# Binder Chemistry at a Tryptophan-Centered Surface of a PAS Domain

## The site and its chemical problem

The target is a PAS domain-containing protein from Micromonosporaceae, and the sequence shown may be one domain of it. PAS domains are widespread sensory and protein-interaction modules.

Target sequence: MTHIELSLSPLEPIAVDPLHSWSVPVSSAEESCLVIDASGVIVAASTAWIRLLSVERPSELAGHHVRDVLCLIDFTAAGNELGEAEREQIPPLLALTSKRPARGLLRVRGAQGAPSRTLDAVSTPLWQSGQVVGSLSFFAAV

The site sets several kinds of chemistry side by side. Target residues Trp22 and Pro25, on a helix, and Phe138, on a strand, offer nonpolar surface. Beside them, a loop carries two acids, Glu30 and Glu31. Further along, strand residue Arg103 adds positive charge close to nonpolar Leu105 and Val122. A binder must cover the greasy surface without burying unmatched charge at its edges.

The starting design is an 85-residue minibinder. Its first and third helices face the target, and a proline-rich tail extends the contact.

Starting design: NREEKEKEIDEILAAAASLPPDDEAFHRLIKEFREDIISRMESEDEDSEDIITKVLSELLRLLREILERLWRRPPFPPFNPPPRQ

Here is the predicted structure of the unmutated complex.
Amino acid sequence: MTHIELSLSPLEPIAVDPLHSWSVPVSSAEESCLVIDASGVIVAASTAWIRLLSVERPSELAGHHVRDVLCLIDFTAAGNELGEAEREQIPPLLALTSKRPARGLLRVRGAQGAPSRTLDAVSTPLWQSGQVVGSLSFFAAV
Amino acid sequence: NREEKEKEIDEILAAAASLPPDDEAFHRLIKEFREDIISRMESEDEDSEDIITKVLSELLRLLREILERLWRRPPFPPFNPPPRQ
Repeated sequence: MTHIELSLSPLEPIAVDPLHSWSVPVSSAEESCLVIDASGVIVAASTAWIRLLSVERPSELAGHHVRDVLCLIDFTAAGNELGEAEREQIPPLLALTSKRPARGLLRVRGAQGAPSRTLDAVSTPLWQSGQVVGSLSFFAAV
Repeated sequence: NREEKEKEIDEILAAAASLPPDDEAFHRLIKEFREDIISRMESEDEDSEDIITKVLSELLRLLREILERLWRRPPFPPFNPPPRQ
């Protein structure tokens, strides 16, 4: 425990803001990762995430709700847009409401002419003072 | 400058330590990460930003691996999900 105070003992809250804290490593990460706040608004995304999702205007990504950035479609051949209720069930958002890690597949429409993609997302809630304040997610192409 | 970077590291590791699941293997990895960061910073005079960036990227990768191990991928995508669950 004492070494963990120097090294990692239950790091006492230093008024830590996990959204800010995770934004730093996410910005330089090799992993396709995303941080959203409790409202589902994007706080930070890695370059790999931006490339994976083919985001057109990455400099304007922060401040937008993740469901508005992802063109979510269902898994039918027609690829119909997900309804509002289904969009709330994607892992980054499900982790917020369930307050537990969440994992699932989601499908996004590609840009003009590009094929749709199936993504595997795993997400975990971010806590501050006993409350979920956001989530951290990792995405991968299937 | 060094104090600022150590504070940043500690804030990130505190955020990591508060993540579920409560897993001894995960906490051990966090402890090893801090020891590794401190050791690298002590062995060099400058360039600690590169060291911190690389080690934090490794932490993100290992966190992903732990999450994927504990929260298995669904065996296949939903065929035609209902409008509501």

All structures and binding outcomes below are computed; none has been measured.

## The proline-rich tail and the start of helix three

The first candidate carries one replacement in the binder's C-terminal tail, Pro83 to Val. Put simply, Pro83 to Val is predicted to make this binder stick to the target just as before. Pro83 only grazes target Glu86, and Val83 has no steady contact, although the pose shifts. One small nonpolar side chain replaces another, so there is probably little to gain or lose. The starting design remains the best design so far.

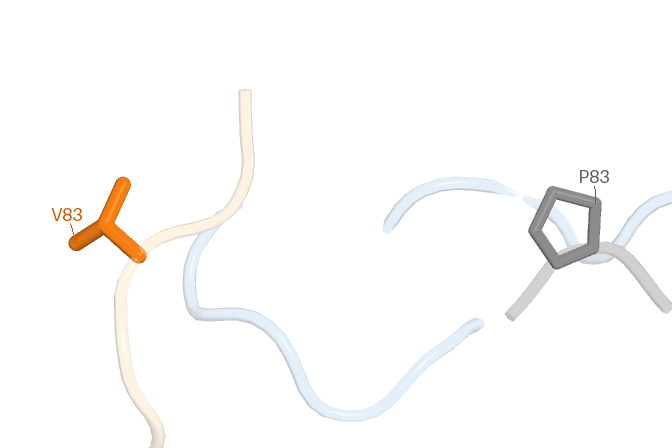
Pro83 to Val, with the old side chain in gray and the new one in orange; no target residue, which would be blue, is close enough to be drawn. Each close-up shows one of several predicted models, with close polar atoms joined by dashes; the text counts only contacts that most of the models share.

The next candidate combines Leu56 to Trp, on helix three, with Pro83 to Tyr, in the tail. The short version for Leu56 to Trp with Pro83 to Tyr: likely better binding. Leu56 packs against target Pro25, whereas Trp56 covers both Trp22 and Pro25. Tyr83 packs on target Gln89, Ile90 and Gly104, and its side chain hydrogen-bonds to the backbone of Leu105. Binder Leu63 loses its contact with Trp22. The larger aromatic side chains plausibly add useful surface, but the two contributions are not separated. Both replacements are carried forward.

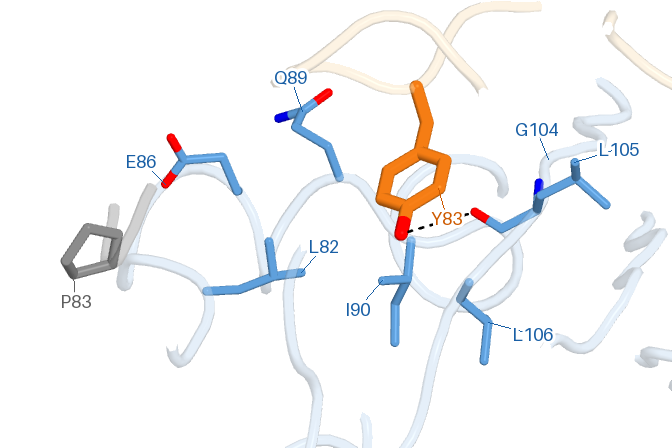
Pro83 to Tyr, shown with target residues Leu82, Glu86, Gln89, Ile90, Gly104, Leu105 and Leu106.

Another tail candidate changes Pro77 to Thr. Pro77 to Thr, when placed in the best design so far, is predicted to leave binding to the target where it was. Pro77 has only a marginal contact with target Phe75, and Thr77 has no steady one. The pose shifts: binder Glu68 gains packing on Val122, while Trp71 loses a side-chain hydrogen bond to the backbone of Pro101 and Arg73 loses packing on Leu105. The weak original contact may explain why this position tolerates a polar side chain. The replacement is not carried forward from this candidate.

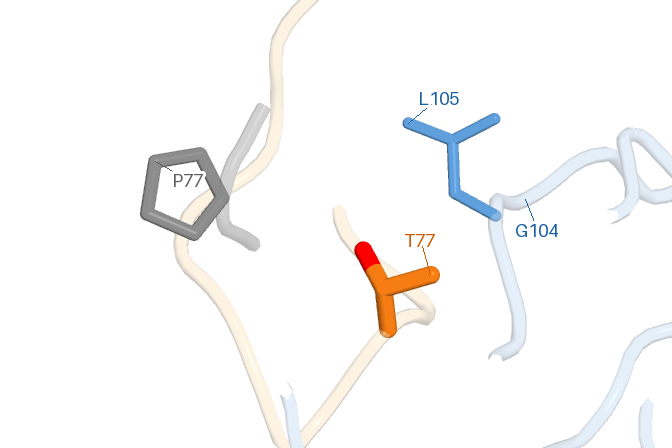
Pro77 to Thr, shown with target residues Gly104 and Leu105.

## The helices around Trp22 and the nearby loop

This candidate makes four replacements: Ala15 to Leu on helix one, Ser57 to Asn and Glu68 to Thr on helix three, and Pro77 to Thr in the tail. The variant is likely to bind the target more avidly than the best design so far. Leu15 keeps the packing on target Trp22 but loses Ala15's backbone hydrogen bond to it. Ser57 has no steady contact, whereas Asn57 packs on Glu30 and its side chain hydrogen-bonds to that residue's backbone. Thr68 keeps the backbone hydrogen bond to Arg103 without Glu68's packing there, and Thr77 again has no steady contact.

The pose also shifts. Binder Pro20 gains a backbone hydrogen bond to Thr124 and packing on Trp127, Leu63 regains Trp22, and Arg73 loses Leu105. Since Pro77 to Thr alone changes little, the gain more likely involves the other replacements or the combination, though no variant isolates them. All four are carried forward.

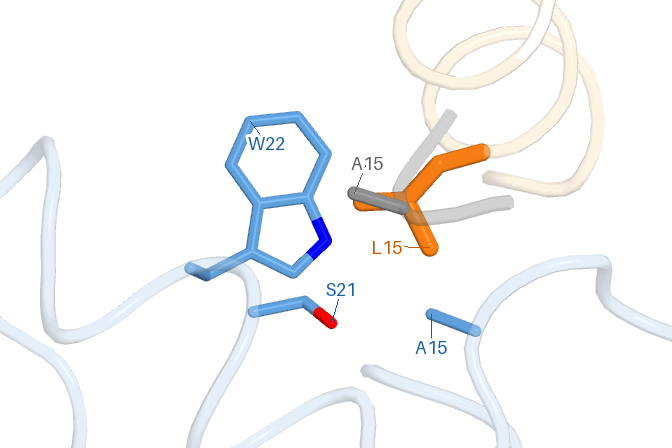
Ala15 to Leu, shown with target residues Ala15, Ser21 and Trp22.

Four more replacements are tested together: Ala14 to Gly on helix one, and Arg64 to Lys, Leu67 to Gly and Leu70 to Met on helix three. Affinity class for this combination: predicted to be unaltered. Residue 14 has no steady contact in either form. Lys64 retains the salt bridge to target Glu31 and the packing on Phe138, as expected for another positive side chain. Leu67 packs on Pro101, Val122, Thr124 and Phe138, but Gly67 only brushes Arg103 and Val122. Leu70's contact with Pro101 disappears in Met70.

Elsewhere, Leu19 gains Thr124, and Trp71 gains Val122 and Ser123 but loses Ala102. Ala16 loses Trp22, and Pro20 loses its backbone hydrogen bond to Thr124. The contacts do not fully explain why these losses carry no clear predicted cost. The best design so far is unchanged.

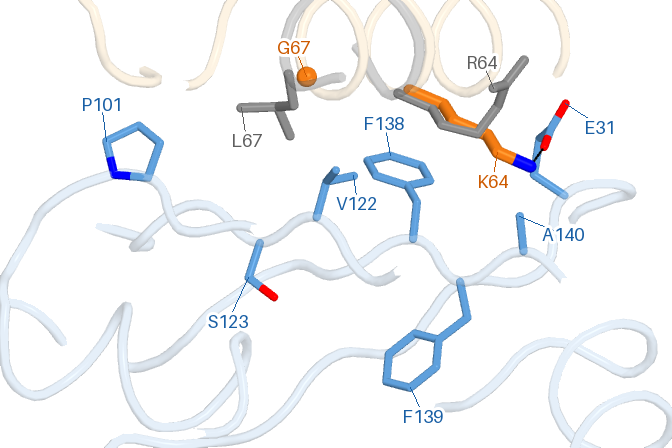
Arg64 to Lys and Leu67 to Gly, shown with target residues Glu31, Pro101, Val122, Ser123, Phe138, Phe139 and Ala140.

Two replacements fall in the loop after helix one: Leu19 to Met and Asp22 to Leu. As long as both are included, the binder is expected to underperform the best design so far. Leu19 packs on target Trp22 and Leu126; Met19 keeps Trp22 but exchanges Leu126 for Thr124. Binder residue 22 has no steady contact before or after. Ala16 loses Trp22, while Pro20 loses Pro101 and its backbone hydrogen bond to Thr124. These losses fit the weaker prediction, but neither replacement can be blamed separately. Neither is kept.

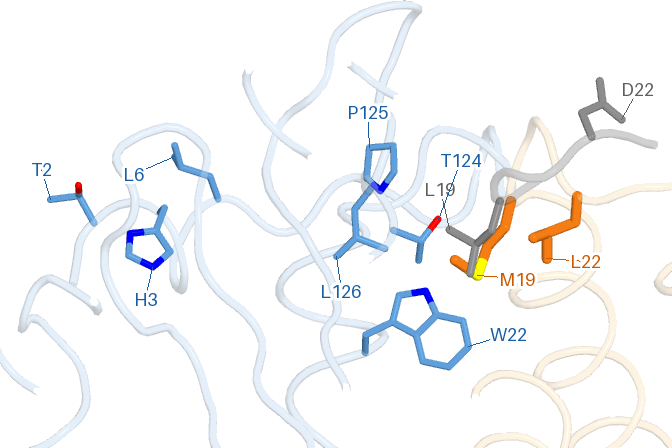
Leu19 to Met and Asp22 to Leu, shown with target residues Thr2, His3, Leu6, Trp22, Thr124, Pro125 and Leu126.

## The tail's aromatic contact and the Phe138 face

The following candidate combines Glu11 to Gln and Ser18 to Asp on helix one with Arg73 to Lys and Phe79 to Ile in the C-terminal loop. Put simply, these replacements are predicted to make this binder stick to the target just as before. Positions 11 and 18 have no steady contacts in either form. Arg73 barely reaches target Arg103, and Lys73 does not hold a contact. Phe79 packs on Glu86, while Ile79 packs on Leu82. Trp71 loses Ala102, and Pro74 loses Arg103 and Gly104. Ile79 remains nonpolar, which may help it keep a place beside Leu82. The best design so far stands.

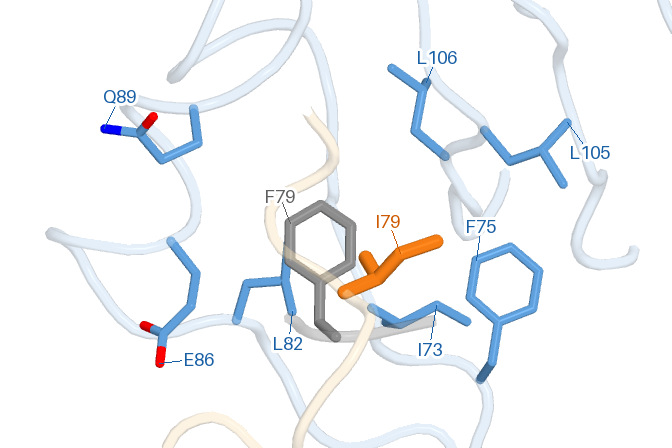
Phe79 to Ile, shown with target residues Ile73, Phe75, Leu82, Glu86, Gln89, Leu105 and Leu106.

Both replacements in this candidate lie on the helical face: Leu15 to Ile on helix one and Leu63 to Phe on helix three. The short version for Leu15 to Ile with Leu63 to Phe: likely much worse binding. Ile15 still packs on target Trp22, and Phe63 still packs on Trp22 and Phe138. The recorded losses are elsewhere, where Pro20 leaves Pro101 and Pro74 leaves Gly104. These changes do not account for so large a drop, and the two replacements remain unseparated. Neither is carried forward.

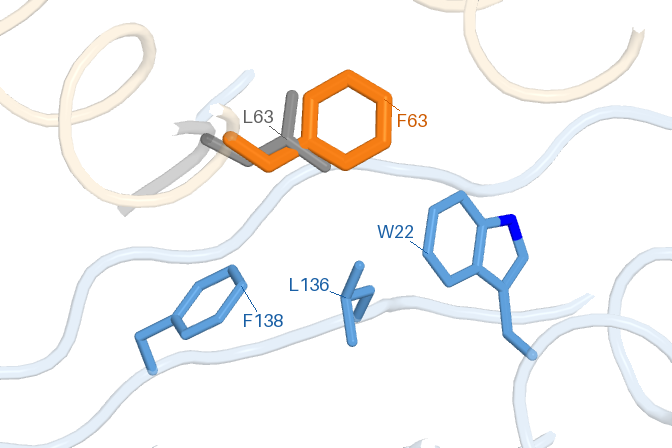
Leu63 to Phe, shown with target residues Trp22, Leu136 and Phe138.

## The acidic loop and the third helix

Four replacements come next: Asn57 to Asp on helix three, and Arg72 to Leu, Phe79 to Tyr and Arg84 to Lys in the C-terminal loop. This combination, when placed in the best design so far, is predicted to leave binding to the target where it was. Asn57's packing and side-chain hydrogen bond at Glu30 give way to an Asp57 of like charge nearby. Arg72 scarcely meets Arg103, but Leu72 packs on Pro101, Ala102, Arg103 and Val122.

Phe79 packs on Glu86, whereas Tyr79 packs on Phe75 and Leu82. Residue 84 has no steady contact in either form. With the shifted pose, Trp71 loses Ala102 and Arg103, and Pro74 loses Arg103. Leu72's new nonpolar contacts may offset some losses. None of the replacements is kept.

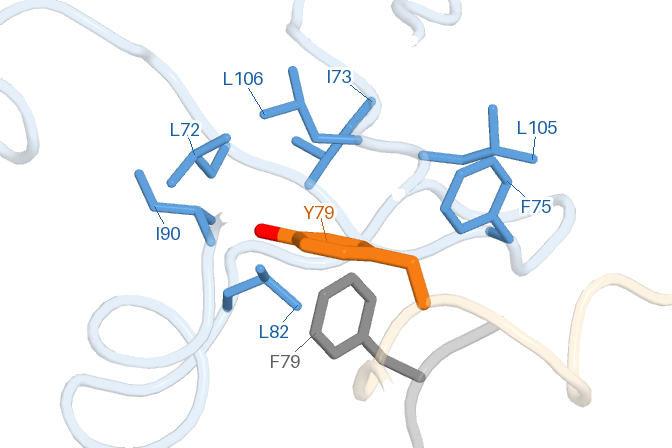
Phe79 to Tyr, shown with target residues Leu72, Ile73, Phe75, Leu82, Ile90, Leu105 and Leu106.

The same Asp57 replacement now appears with three others on helix three: Leu59 to Val, Arg61 to Gln and Leu67 to Glu. The variant is likely to bind the target about as well as the best design so far. Its pose is different, which limits any position-by-position comparison. Asp57 has no steady contact. Leu59 packs on Trp22, but Val59 packs on Pro25. Arg61's packing on Glu31 vanishes in Gln61. Leu67's nonpolar contacts with Pro101, Val122, Thr124 and Phe138 become, in Glu67, packing on Phe138 and Glu31, with like charges close together. The changed pose may accommodate these substitutions, but the contacts do not show how. The best design so far stays in place.

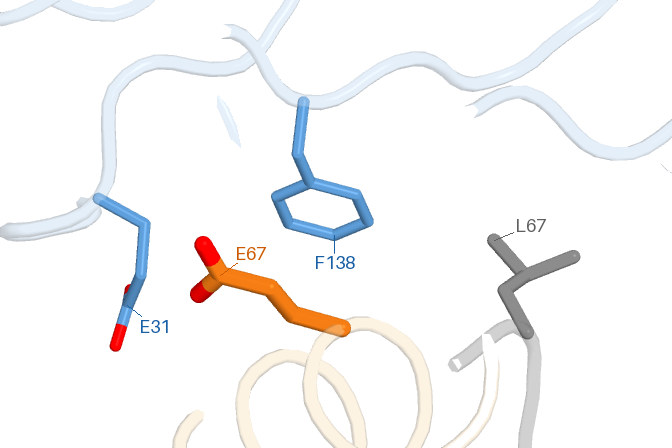
Leu67 to Glu, shown with target residues Glu31 and Phe138.

A single replacement near the start of helix three follows, Ile51 to Val. Affinity class for Ile51 to Val: predicted to be unaltered. Neither side chain has a steady target contact. The pose shifts and Leu19 gains packing on Thr124. A small change between two nonpolar side chains away from the target plausibly has little effect. Val51 is not carried forward.

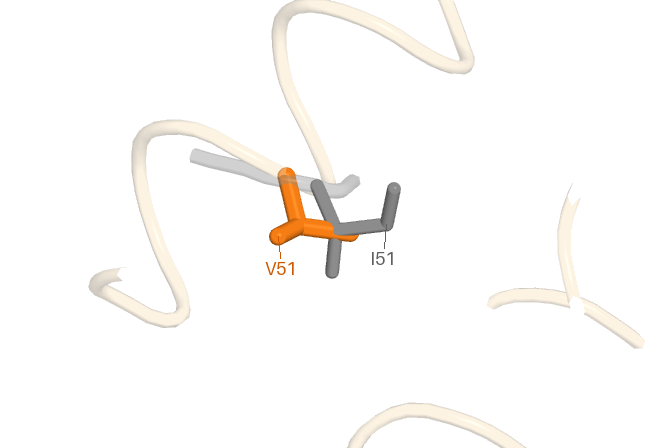
Ile51 to Val, with no target residue close enough to be drawn.

This candidate joins Asp10 to Tyr on helix one, Pro21 to Thr in the following loop, and Arg61 to Trp and Leu70 to Phe on helix three. As long as all four are included, the binder is expected to underperform the best design so far by a wide margin. Residue 10 has no steady contact in either form. Pro21's slight contact with target Pro101 disappears in Thr21, as does Leu70's packing there in Phe70. Trp61 still packs on Glu31, but without Arg61's positive charge.

Arg73 gains packing on Arg103 and Asp120, with like charge close to Arg103. Ala16 loses Trp22, and Pro20 loses Pro101 and its backbone hydrogen bond to Thr124. Loss of charge at position 61 is not a sufficient explanation, because the candidate with Gln61 shows no clear decline, albeit in another pose. All four replacements are left behind.

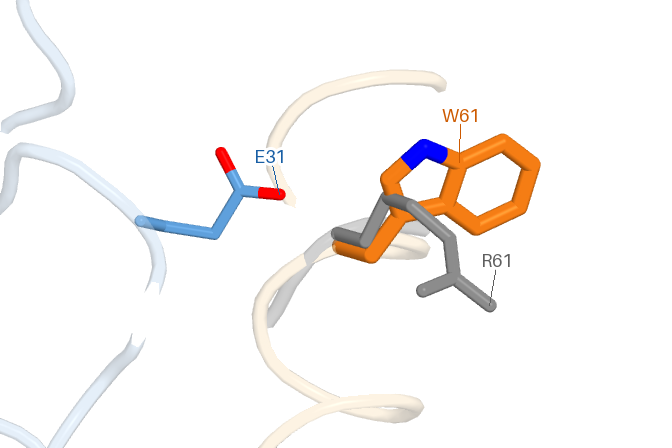
Arg61 to Trp, shown with target residue Glu31.

## The chain end and the inner side of helix one

One replacement near the binder's C-terminus changes Arg84 to Ala. Put simply, Arg84 to Ala is predicted to make this binder stick to the target more tightly. Neither side chain has a steady contact. Elsewhere, Leu19 gains packing on target Thr124 and Pro78 gains packing on Gln89. These additions fit the result, but how residue 84 brings them about is unclear. Ala84 is carried forward.

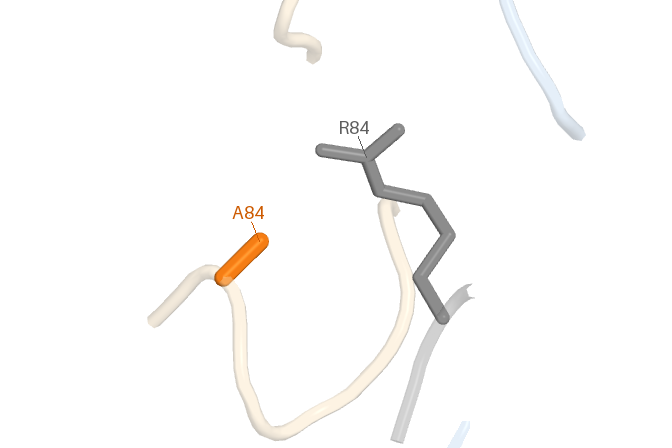
Arg84 to Ala, with no target residue close enough to be drawn.

On helix one, a single replacement changes Ile12 to Leu. The short version for Ile12 to Leu: likely much worse binding. Residue 12 has no steady target contact before or after. Tyr83 gains packing on target Leu105, but Leu70 loses Pro101 and Pro74 loses Leu105. These modest exchanges do not explain the size of the predicted loss. Ile12 stays.

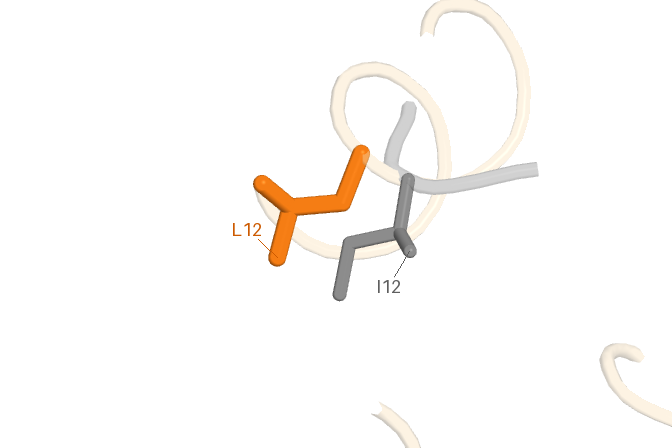
Ile12 to Leu, with no target residue close enough to be drawn.

## The nonpolar center and the Arg103 strand

The next group contains Pro20 to Gln in the loop after helix one, Leu60 to Arg on helix three, and Phe79 to Met and Pro81 to Lys in the tail. This combination, when placed in the best design so far, is predicted to shift binding to the target strongly and unfavorably. Pro20 packs on Pro101, Pro125 and Trp127 and makes a backbone hydrogen bond to Thr124; Gln20 only skims Pro101. Leu60 packs on Trp22 and Phe138. Arg60 keeps Phe138, adds Ala29 and Glu31, and forms a salt bridge to Glu31, but loses Trp22.

Phe79's packing on Leu82, Gln89 and Ile90 disappears in Met79, as does Pro81's packing on Phe75 in Lys81. The pose shifts, Ala16 loses Trp22, and Asn57 loses its contacts with Glu30. Arg64 gains a side-chain hydrogen bond to the backbone of Phe139, while Arg72 comes near like-charged Arg103. The broad loss of nonpolar contact probably outweighs the new salt bridge. No replacement is kept.

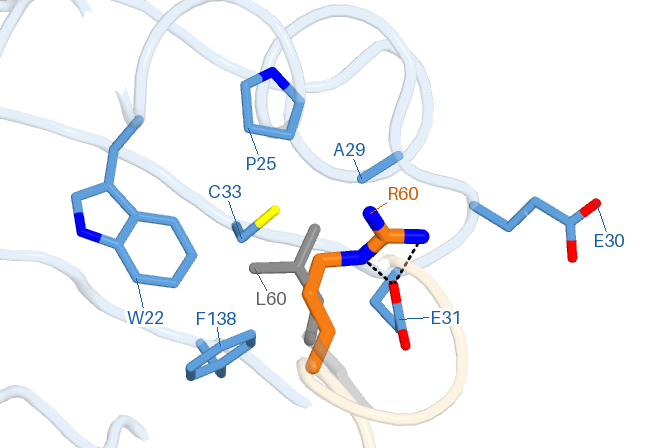
Leu60 to Arg, shown with target residues Trp22, Pro25, Ala29, Glu30, Glu31, Cys33 and Phe138.

Ile12 to Leu returns here alongside Trp71 to Leu, in the loop after helix three. The double variant is likely to bind the target less avidly than the best design so far. Leu71 retains Trp71's packing on Pro101, Ala102 and Arg103, and its backbone hydrogen bond to Arg103. Leu12 again has no steady contact. Trp56 loses Trp22, Leu70 loses Pro101 and Pro74 loses Leu105. Leu60 gains Pro25, and Arg73 gains a salt bridge to Asp120 while sitting close to like-charged Arg103. Because Ile12 to Leu alone is also predicted to weaken binding, this result does not show that Leu71 is harmful. Neither replacement is carried forward.

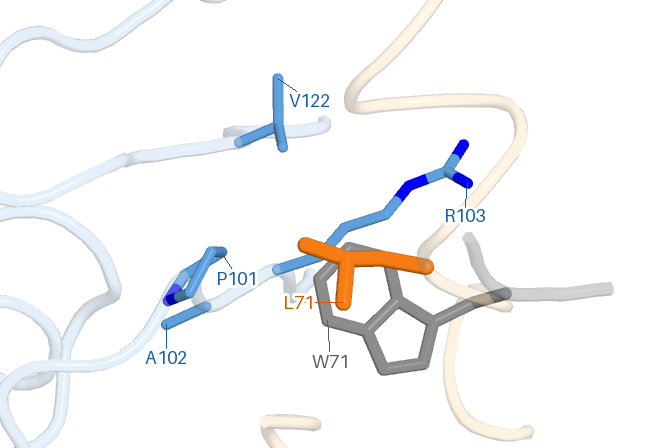
Trp71 to Leu, shown with target residues Pro101, Ala102, Arg103 and Val122.

Another candidate combines Ala14 to Asn on helix one, Leu19 to Ile in the adjoining loop, Trp56 to Phe on helix three and Phe79 to Glu in the tail. Affinity class for this combination: predicted to be severely compromised. Residue 14 has no steady contact in either form. Ile19 keeps Trp22 and Thr124 and adds Leu126; Phe56 keeps Trp22 and Pro25 and adds Val26. In contrast, Glu79 loses all of Phe79's packing on Leu82, Gln89 and Ile90.

Ser18 gains hydrogen bonds to Trp22 and, backbone to backbone, to Trp127, while Thr68 gains packing on Arg103. Ala16 loses Trp22, and Pro20 loses Pro101 and its backbone hydrogen bond to Thr124. Replacing an aromatic side chain with a charged one at position 79 may contribute to the decline, but its share is not isolated. The best design so far remains unchanged.

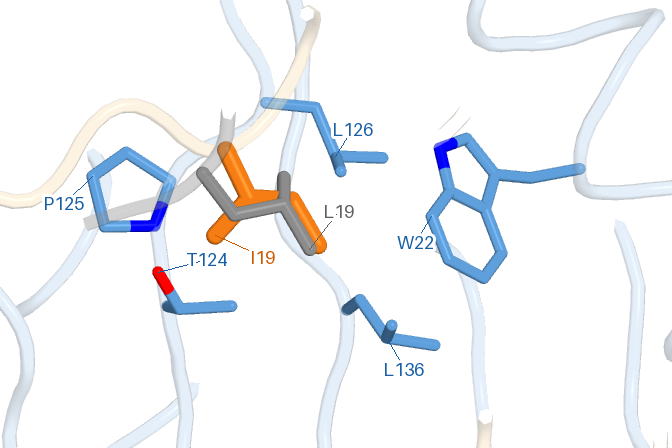
Leu19 to Ile, shown with target residues Trp22, Thr124, Pro125, Leu126 and Leu136.

## The final interface

The overall best is the design that gains Ala84. It differs from the start by Leu15, Trp56, Asn57, Thr68, Thr77, Tyr83 and Ala84, and is predicted to bind far better than the starting design.

Final design: NREEKEKEIDEILALAASLPPDDEAFHRLIKEFREDIISRMESEDEDSEDIITKVWNELLRLLREILTRLWRRPPFTPFNPPYAQ

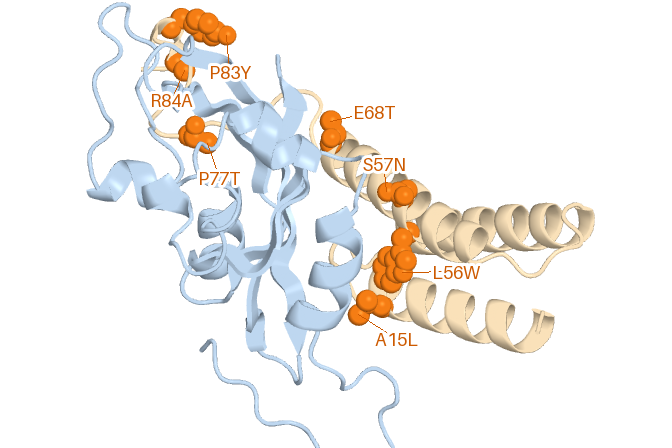
The whole final complex, with the target in pale blue, the binder in pale orange and the side chains that differ from the start as orange spheres.

## What this target wants from a binder

The predictions favor a nonpolar center. In the final model, binder Leu15, Leu19, Trp56, Leu60 and Leu63 all pack on target Trp22, with Leu60 and Leu63 also reaching Phe138. Large nonpolar side chains suit this surface, but contact alone is not enough: the Ile15 and Phe63 pair keeps its partners and still ranks far worse. Leu67 and Leu70 extend the nonpolar surface, yet grouped replacements at Leu67 with Gly or Glu show no clear loss.

At the acidic edge, positive side chains at binder positions 61 and 64 match target Glu30 and Glu31. Lys64 appears tolerable in place of Arg64. Asn57 adds a side-chain hydrogen bond to the backbone of Glu30, although two combinations containing Asp57 show no clear change, so its individual value is uncertain.

Along the Arg103 strand, Trp71 and Pro74 supply packing, while the backbones of Trp71 and Thr68 supply hydrogen bonds. Pro20 serves the neighboring Thr124 and Trp127 region. In the tail, Phe79 offers nonpolar contact, and Ile or Tyr is tolerated there in the combinations tried. Tyr83 enters with a favorable pair but has no steady contact in the final model, so its own contribution remains unclear.

The predictions advise against changing Ile12 to Leu, even though residue 12 does not touch the target steadily. They also urge caution about putting charge into the nonpolar center at position 60 or the tail contact at position 79, although those replacements are tested only in groups. At position 84, Ala is favored over Arg, for reasons the contacts leave open.